Biochemist: The target is a winged helix-turn-helix domain-containing protein from Halobacteria: MSSTKDSPNTEDSGAYAEDSALTQLLGNGPKVSIIAAFLADPDPEFDYNVTEIADLAGVSRNTVYRHLDDLVDIGVIQKTRESGGSPRYKLNEDNAAAKRMAQLEWDLIDVLYEEE

The starting nanobody, numbered sequentially like the target, is: QVQLQESGGGLVQPGGSLRLSCTASESLSSINSMGWYRQISGKERELVARISTIFDITDYSDSVKGRFTITRDNTKNTVYLQMNSLKRGDTAVYYCNAITFRDRIIRQIWGQGTQVTVSS

This is the structural model for those sequences.
């Protein structure tokens, strides 16, 4: 399947969030896609800049900028550092809402995805 | 591809204990969760317990809560299910399960199963 568009928020099948149980239930809204991308990474110490978040979530950089502060304010995402004007972010593994979304994804996987 | 190796099943009397082990072929840091499901004869496979490799969360079915404990040892790529106060209704084949999000695909990986029989 070859790419036919330049936009990062189109049918680019490379995003982590694309196969997420959360996005199957809740749709591909920007915040859901960003959260799903972070939940799919099994290494919670890994941090990302805005460009990397956009790629993982399958949304534009502008979309990340519009929504990221809300996710940080809620505490699901945390800013880890600011180096050379390029802030980086990671999943907040201690946040109760993030934990509950991980548990929701477990329940959704039980019913939505094929076993191997 | 992740592979799972189970051990620790067997025959035990009611009230007894067993510990199941499941070792993954890859680091637990590359696996999103691990756990056990069981299949009681004549019934569908059901969750027993699971543990996140990321968060400090566990999930237990109501039927085992308080009796079974799931733990992990990242240095051995292994999760354990300590089963205490076993009942005849716990007799089942227990399957280790892992979930990965590798290569943008959600995969469930299953072990071969180990028999646990609670009988006097």

Structural biologist: All structures and binding effects here are computed, not measured.

Biochemist: Classify the nanobody substitutions Ser29 to Asp, Phe101 to Ile and Arg107 to Glu: enhancing, neutral or detrimental?

Structural biologist: Predicted detrimental. Phe101 in CDR3 packs against target Ala40, Glu105 and Ile109, while the other two contribute little contact. The variant has no reliable placement, but losing the ring or adding negative charge near an acidic target could matter.

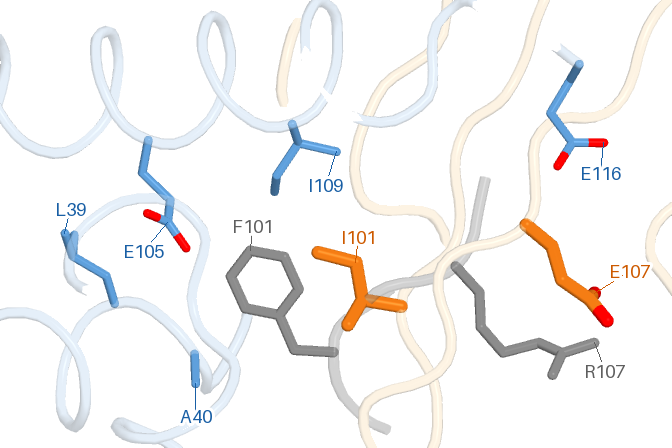
Phe101 to Ile and Arg107 to Glu with target Ala40, Glu105, Ile109 and Glu116; old side chains are gray, new ones orange and target residues blue. Throughout, dashed lines are the polar contacts of just the one model drawn; a bond that most other predictions lack is treated as absent in the text.

Biochemist: How do Phe55 to Arg and Gln108 to Arg alter recognition?

Structural biologist: Predicted recognition worsens, leaving the pose uncertain. Phe55 in CDR2 nestles among target residues including Leu39, Leu91 and Ala102, and Gln108 touches target Ile109. Charges may suit these nonpolar surfaces poorly.

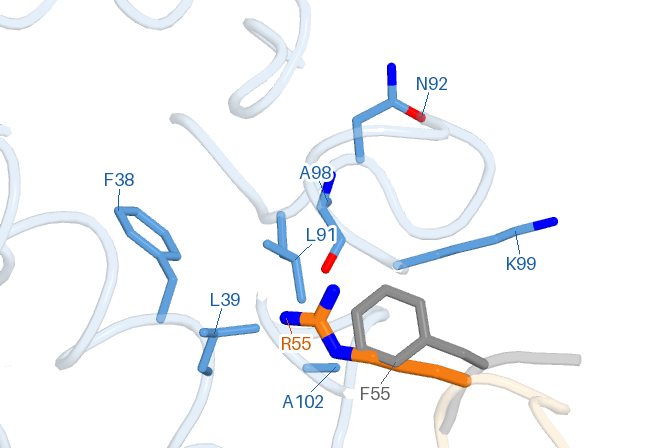
Phe55 to Arg, overlaid near target Leu39, Leu91 and Ala102.

Biochemist: With Phe55 to Leu, Phe101 to Leu and Arg107 to Lys, is binding tighter?

Structural biologist: No, it is predicted weaker, without a dependable pose. Arg107 has no lasting target contact, so I suspect the removal of two packed rings at once.

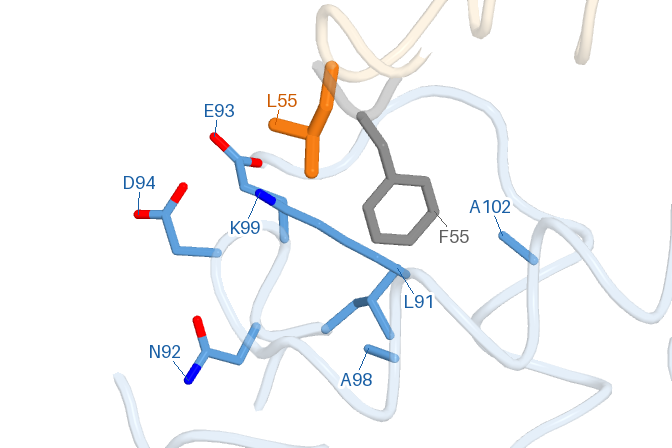
Phe55 to Leu, overlaid near target Leu91, Glu93 and Ala102.

Biochemist: How would you classify Asn32 to Thr, Arg104 to Tyr and Ile106 to Val?

Structural biologist: Detrimental in the prediction. Asn32 in CDR1 hydrogen-bonds to the target's Ala40 backbone, Arg104 lies against target Tyr16, and Ile106 against target Ile109 and Tyr113. The new contacts are uncertain, though threonine and valine may lack reach.

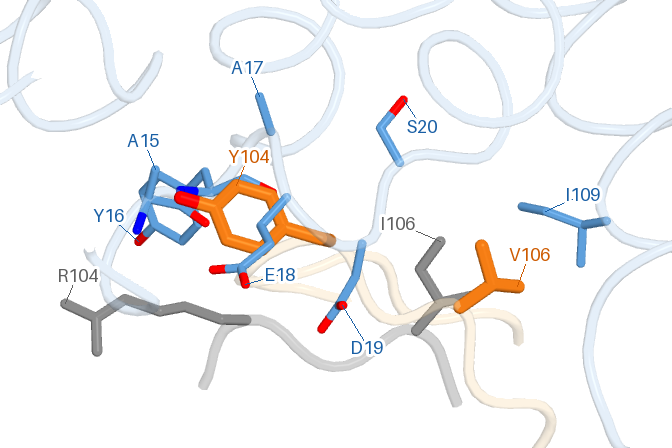
Arg104 to Tyr and Ile106 to Val, overlaid near target Tyr16 and Ile109.

Biochemist: What do Ser30 to Asp and Asp56 to Tyr do to recognition?

Structural biologist: It worsens in the model, and no trustworthy pose emerges. The original residues only graze target Pro42 and Lys99, respectively, so contacts don't explain this.

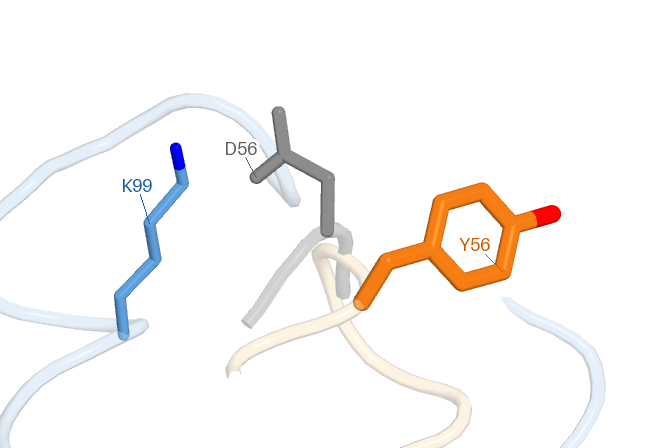
Asp56 to Tyr, overlaid near target Lys99.

Biochemist: Do Leu28 to Phe and Phe101 to Tyr tighten binding?

Structural biologist: Yes, binding is predicted tighter, and this becomes the incumbent. Tyr101 gives up packing on target Ile109 but stays against Ala40 and hydrogen-bonds to Glu105. Phe28 merely brushes target Pro42. The new hydroxyl plausibly helps, though this round cannot separate the two.

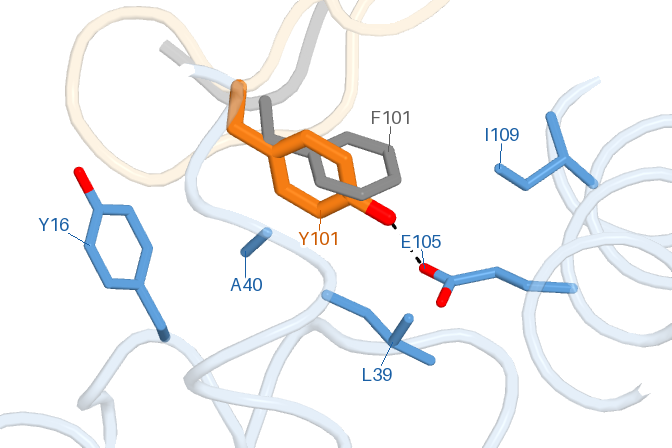
Phe101 to Tyr near target Ala40, Glu105 and Ile109.

Biochemist: Phe55 to Leu with Ile99 to Val: enhancing, neutral or detrimental?

Structural biologist: Predicted detrimental, so the incumbent stays. Val99 still meets target Ile109, but Leu55 keeps only target Leu91 and Glu93, losing Leu39, Ala98, Lys99 and Ala102. With the loop otherwise unchanged, leucine seems to underfill the ring's space.

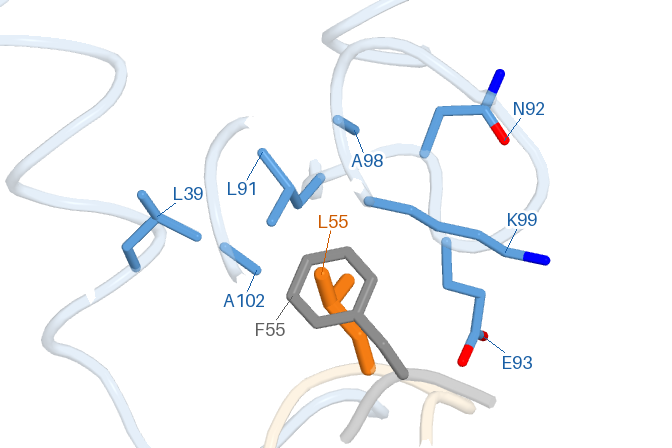
Phe55 to Leu near target Leu39, Leu91, Glu93 and Ala102.

Biochemist: How does recognition respond to Asn32 to Tyr and Ser52 to Gly?

Structural biologist: Predicted recognition is far worse, with no credible placement. Asn32 bonds to the backbone of target Leu39 and Ala40, where tyrosine may be too bulky. Glycine also removes the side chain resting on target Trp106.

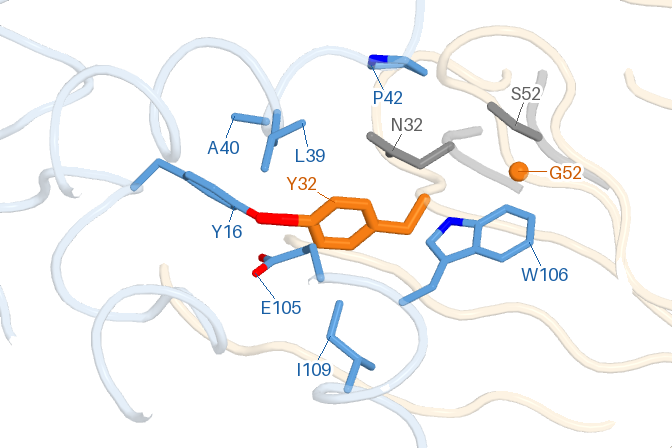
Asn32 to Tyr and Ser52 to Gly near target Leu39, Ala40 and Trp106.

Biochemist: Does Ile54 to Gly with Phe55 to Leu bind more tightly than the incumbent?

Structural biologist: Yes, by prediction, and both are carried forward. Position 54 stops packing on target Pro42, Leu55 settles against target Pro44 and Glu93, and the nanobody's Asp56 gains a backbone hydrogen bond to Glu93. Leu55 appeared in losing variants earlier, so glycine may let CDR2 rearrange to suit it.

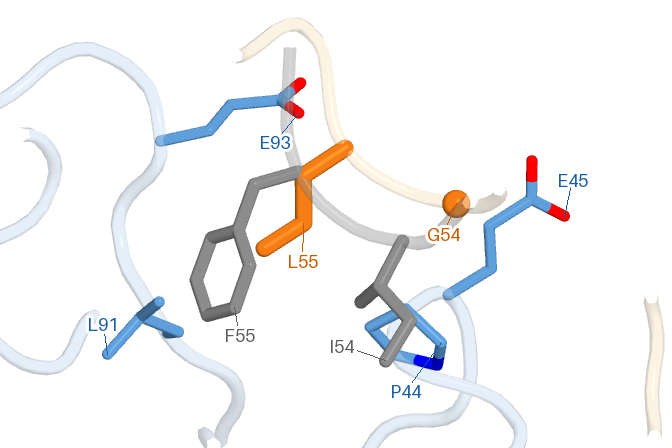
Ile54 to Gly and Phe55 to Leu, superposed near target Pro44, Leu91 and Glu93.

Biochemist: Which class fits Asn32 to Thr and Ile57 to Leu?

Structural biologist: Strongly detrimental, as computed. Thr32 touches target Pro42 but lacks asparagine's bonds to the target backbone. Leu57 keeps target Trp106 and gains Gln103, but loses Glu93, Lys99 and Ala102. The nanobody's Ser33 and Thr58 lose hydrogen bonds too, suggesting both loops sit less well.

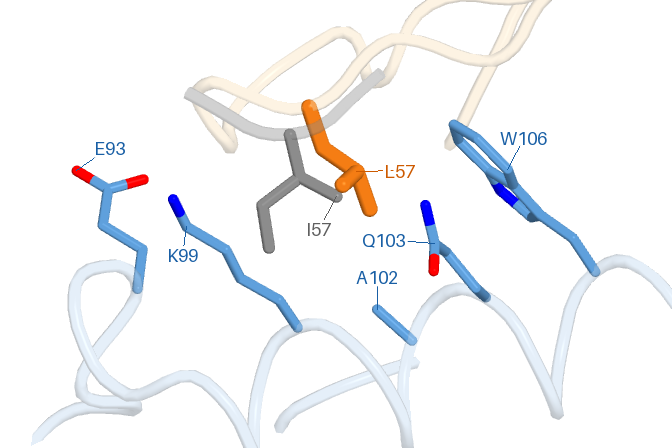
Ile57 to Leu near target Lys99, Ala102, Gln103 and Trp106.

Biochemist: How do Arg50 to Ser, Ile99 to Arg and Tyr101 to Asn affect recognition?

Structural biologist: It is predicted to deteriorate sharply, leaving the pose unresolved. Arg50 in CDR2 packs on target Trp106 and forms salt bridges with Asp107 and Asp110, which serine cannot do. Putting a charge beside target Ile109 and removing the ring at 101 may compound that.

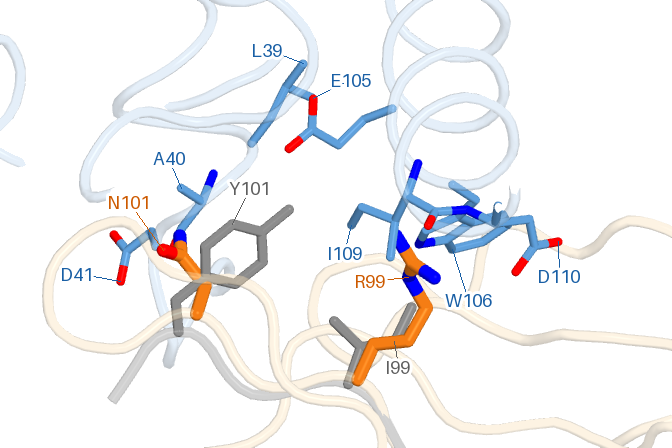
Ile99 to Arg and Tyr101 to Asn, overlaid near target Ala40, Glu105 and Ile109.

Biochemist: Is binding tighter with Thr58 to Ser and Arg104 to Gly?

Structural biologist: No, it is expected to weaken. Ser58 loses the backbone hydrogen bond to target Gln103, while position 104 skims target Asp19 either way. The nanobody's Asn32 also loses its bond to target Asp41, so subtle loop shifts may be responsible.

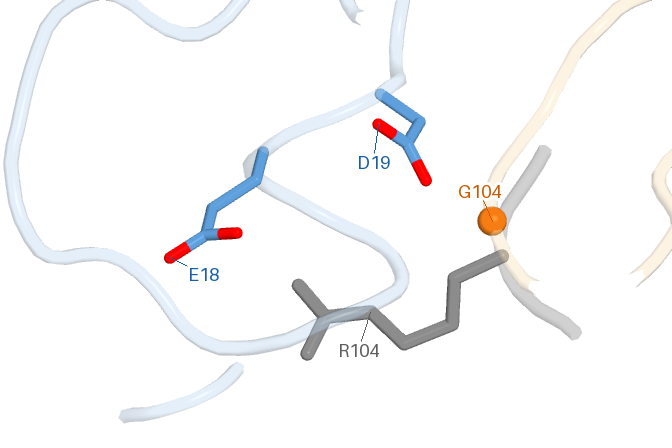
Arg104 to Gly near target Glu18 and Asp19.

Biochemist: Classify Arg50 to Tyr with Ile105 to His.

Structural biologist: Predicted to be strongly detrimental, with no convincing pose. Ile105 contacts only target Asn9. Tyrosine might pack on target Trp106 but cannot form salt bridges with the aspartates, again pointing to Arg50's charge without isolating it.

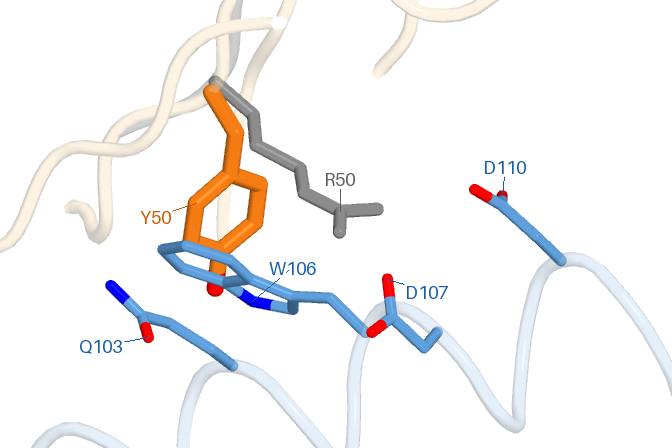
Arg50 to Tyr, overlaid near target Trp106, Asp107 and Asp110.

Biochemist: Do Ile99 to Val and Arg107 to Lys alter recognition?

Structural biologist: Predicted recognition is essentially unchanged, and the incumbent stays. Val99 makes lighter contact with target Ile109, and neither residue at 107 holds on to the target. This tolerance suggests Leu55 caused the earlier loss when paired with Val99.

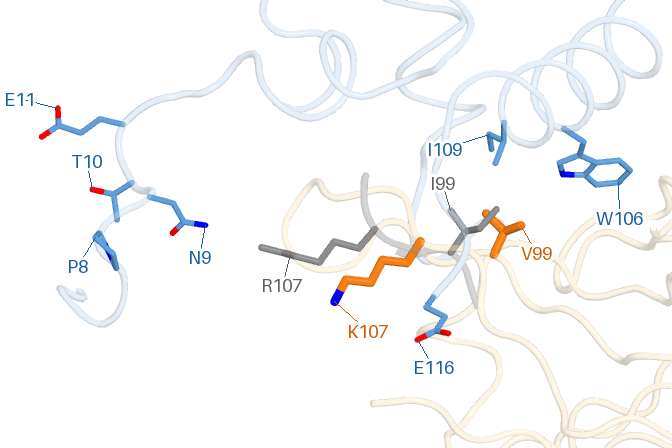
Ile99 to Val and Arg107 to Lys with target Trp106, Ile109 and Glu116.

Biochemist: Do Ile31 to Leu and Gly54 to Ser strengthen binding?

Structural biologist: No, modelled binding is about the same, so neither is kept. Position 31 still grazes target Pro42, and Ser54 adds packing on target Pro44. The nanobody's Asn32 gains a hydrogen bond to target Trp106 but loses Asp41, and Ser33 loses its bond to Trp106. These trades may cancel.

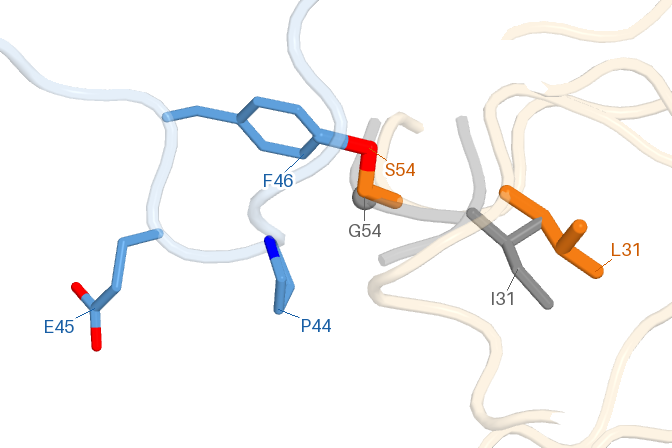
Gly54 to Ser and Ile31 to Leu with target Pro44, Glu45 and Phe46.

Biochemist: Arg102 to Pro, Arg104 to Leu and Gln108 to Ile: enhancing, neutral or detrimental?

Structural biologist: Predicted enhancing, giving a new incumbent. The pose shifts. Leu104 packs against target Leu56, whereas arginine only brushed Asp19. Ile108 packs on target Tyr113, replacing glutamine's backbone bond there and its contact with Ile109. Pro102 makes no steady contact but may stiffen CDR3. Nonpolar packing plausibly helps, though the three share the credit.

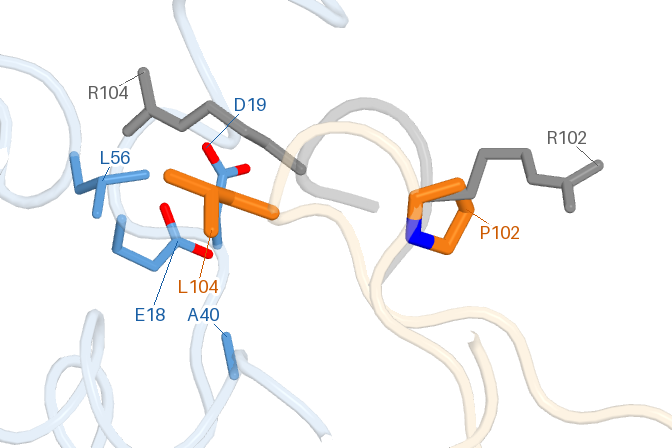
Arg104 to Leu and Arg102 to Pro with target Asp19, Ala40 and Leu56.

Biochemist: Which design is best overall?

Structural biologist: This one, predicted to bind far better than the start, with a confidently modelled interface: QVQLQESGGGLVQPGGSLRLSCTASESFSSINSMGWYRQISGKERELVARISTGLDITDYSDSVKGRFTITRDNTKNTVYLQMNSLKRGDTAVYYCNAITYPDLIIRIIWGQGTQVTVSS

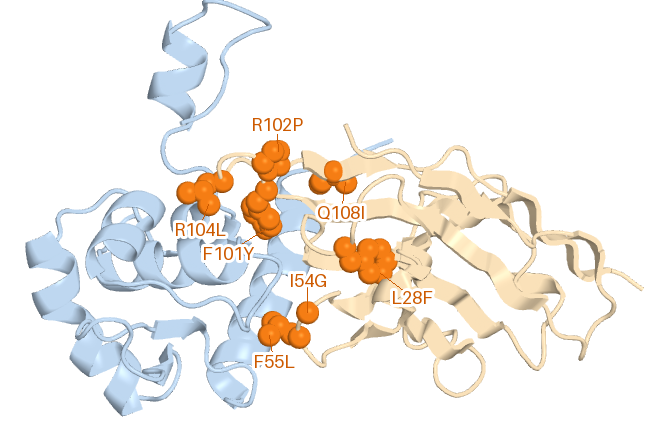
The final complex, with the target pale blue, the binder pale orange and side chains differing from the start as orange spheres.

Biochemist: What does this target want from a binder?

Structural biologist: The predictions favor surrounding the target helix bearing Trp106. The nanobody's Ser33, Arg50, Ser52 and Ile57 pack on that ring, while Arg50's charge pairs with target Asp107 and Asp110. Tyr101 offers a hydroxyl to target Glu105, and Asn32 an amide to the target backbone at Leu39 and Ala40.

They also favor nonpolar side chains at nanobody positions 99, 104, 106 and 108, covering target Ile109, Leu56 and Tyr113, and Leu55 when position 54 is small. Avoid replacing Asn32 or Arg50, removing the ring at 101, or putting arginine at 55 or 99, bearing in mind that each came alongside other substitutions.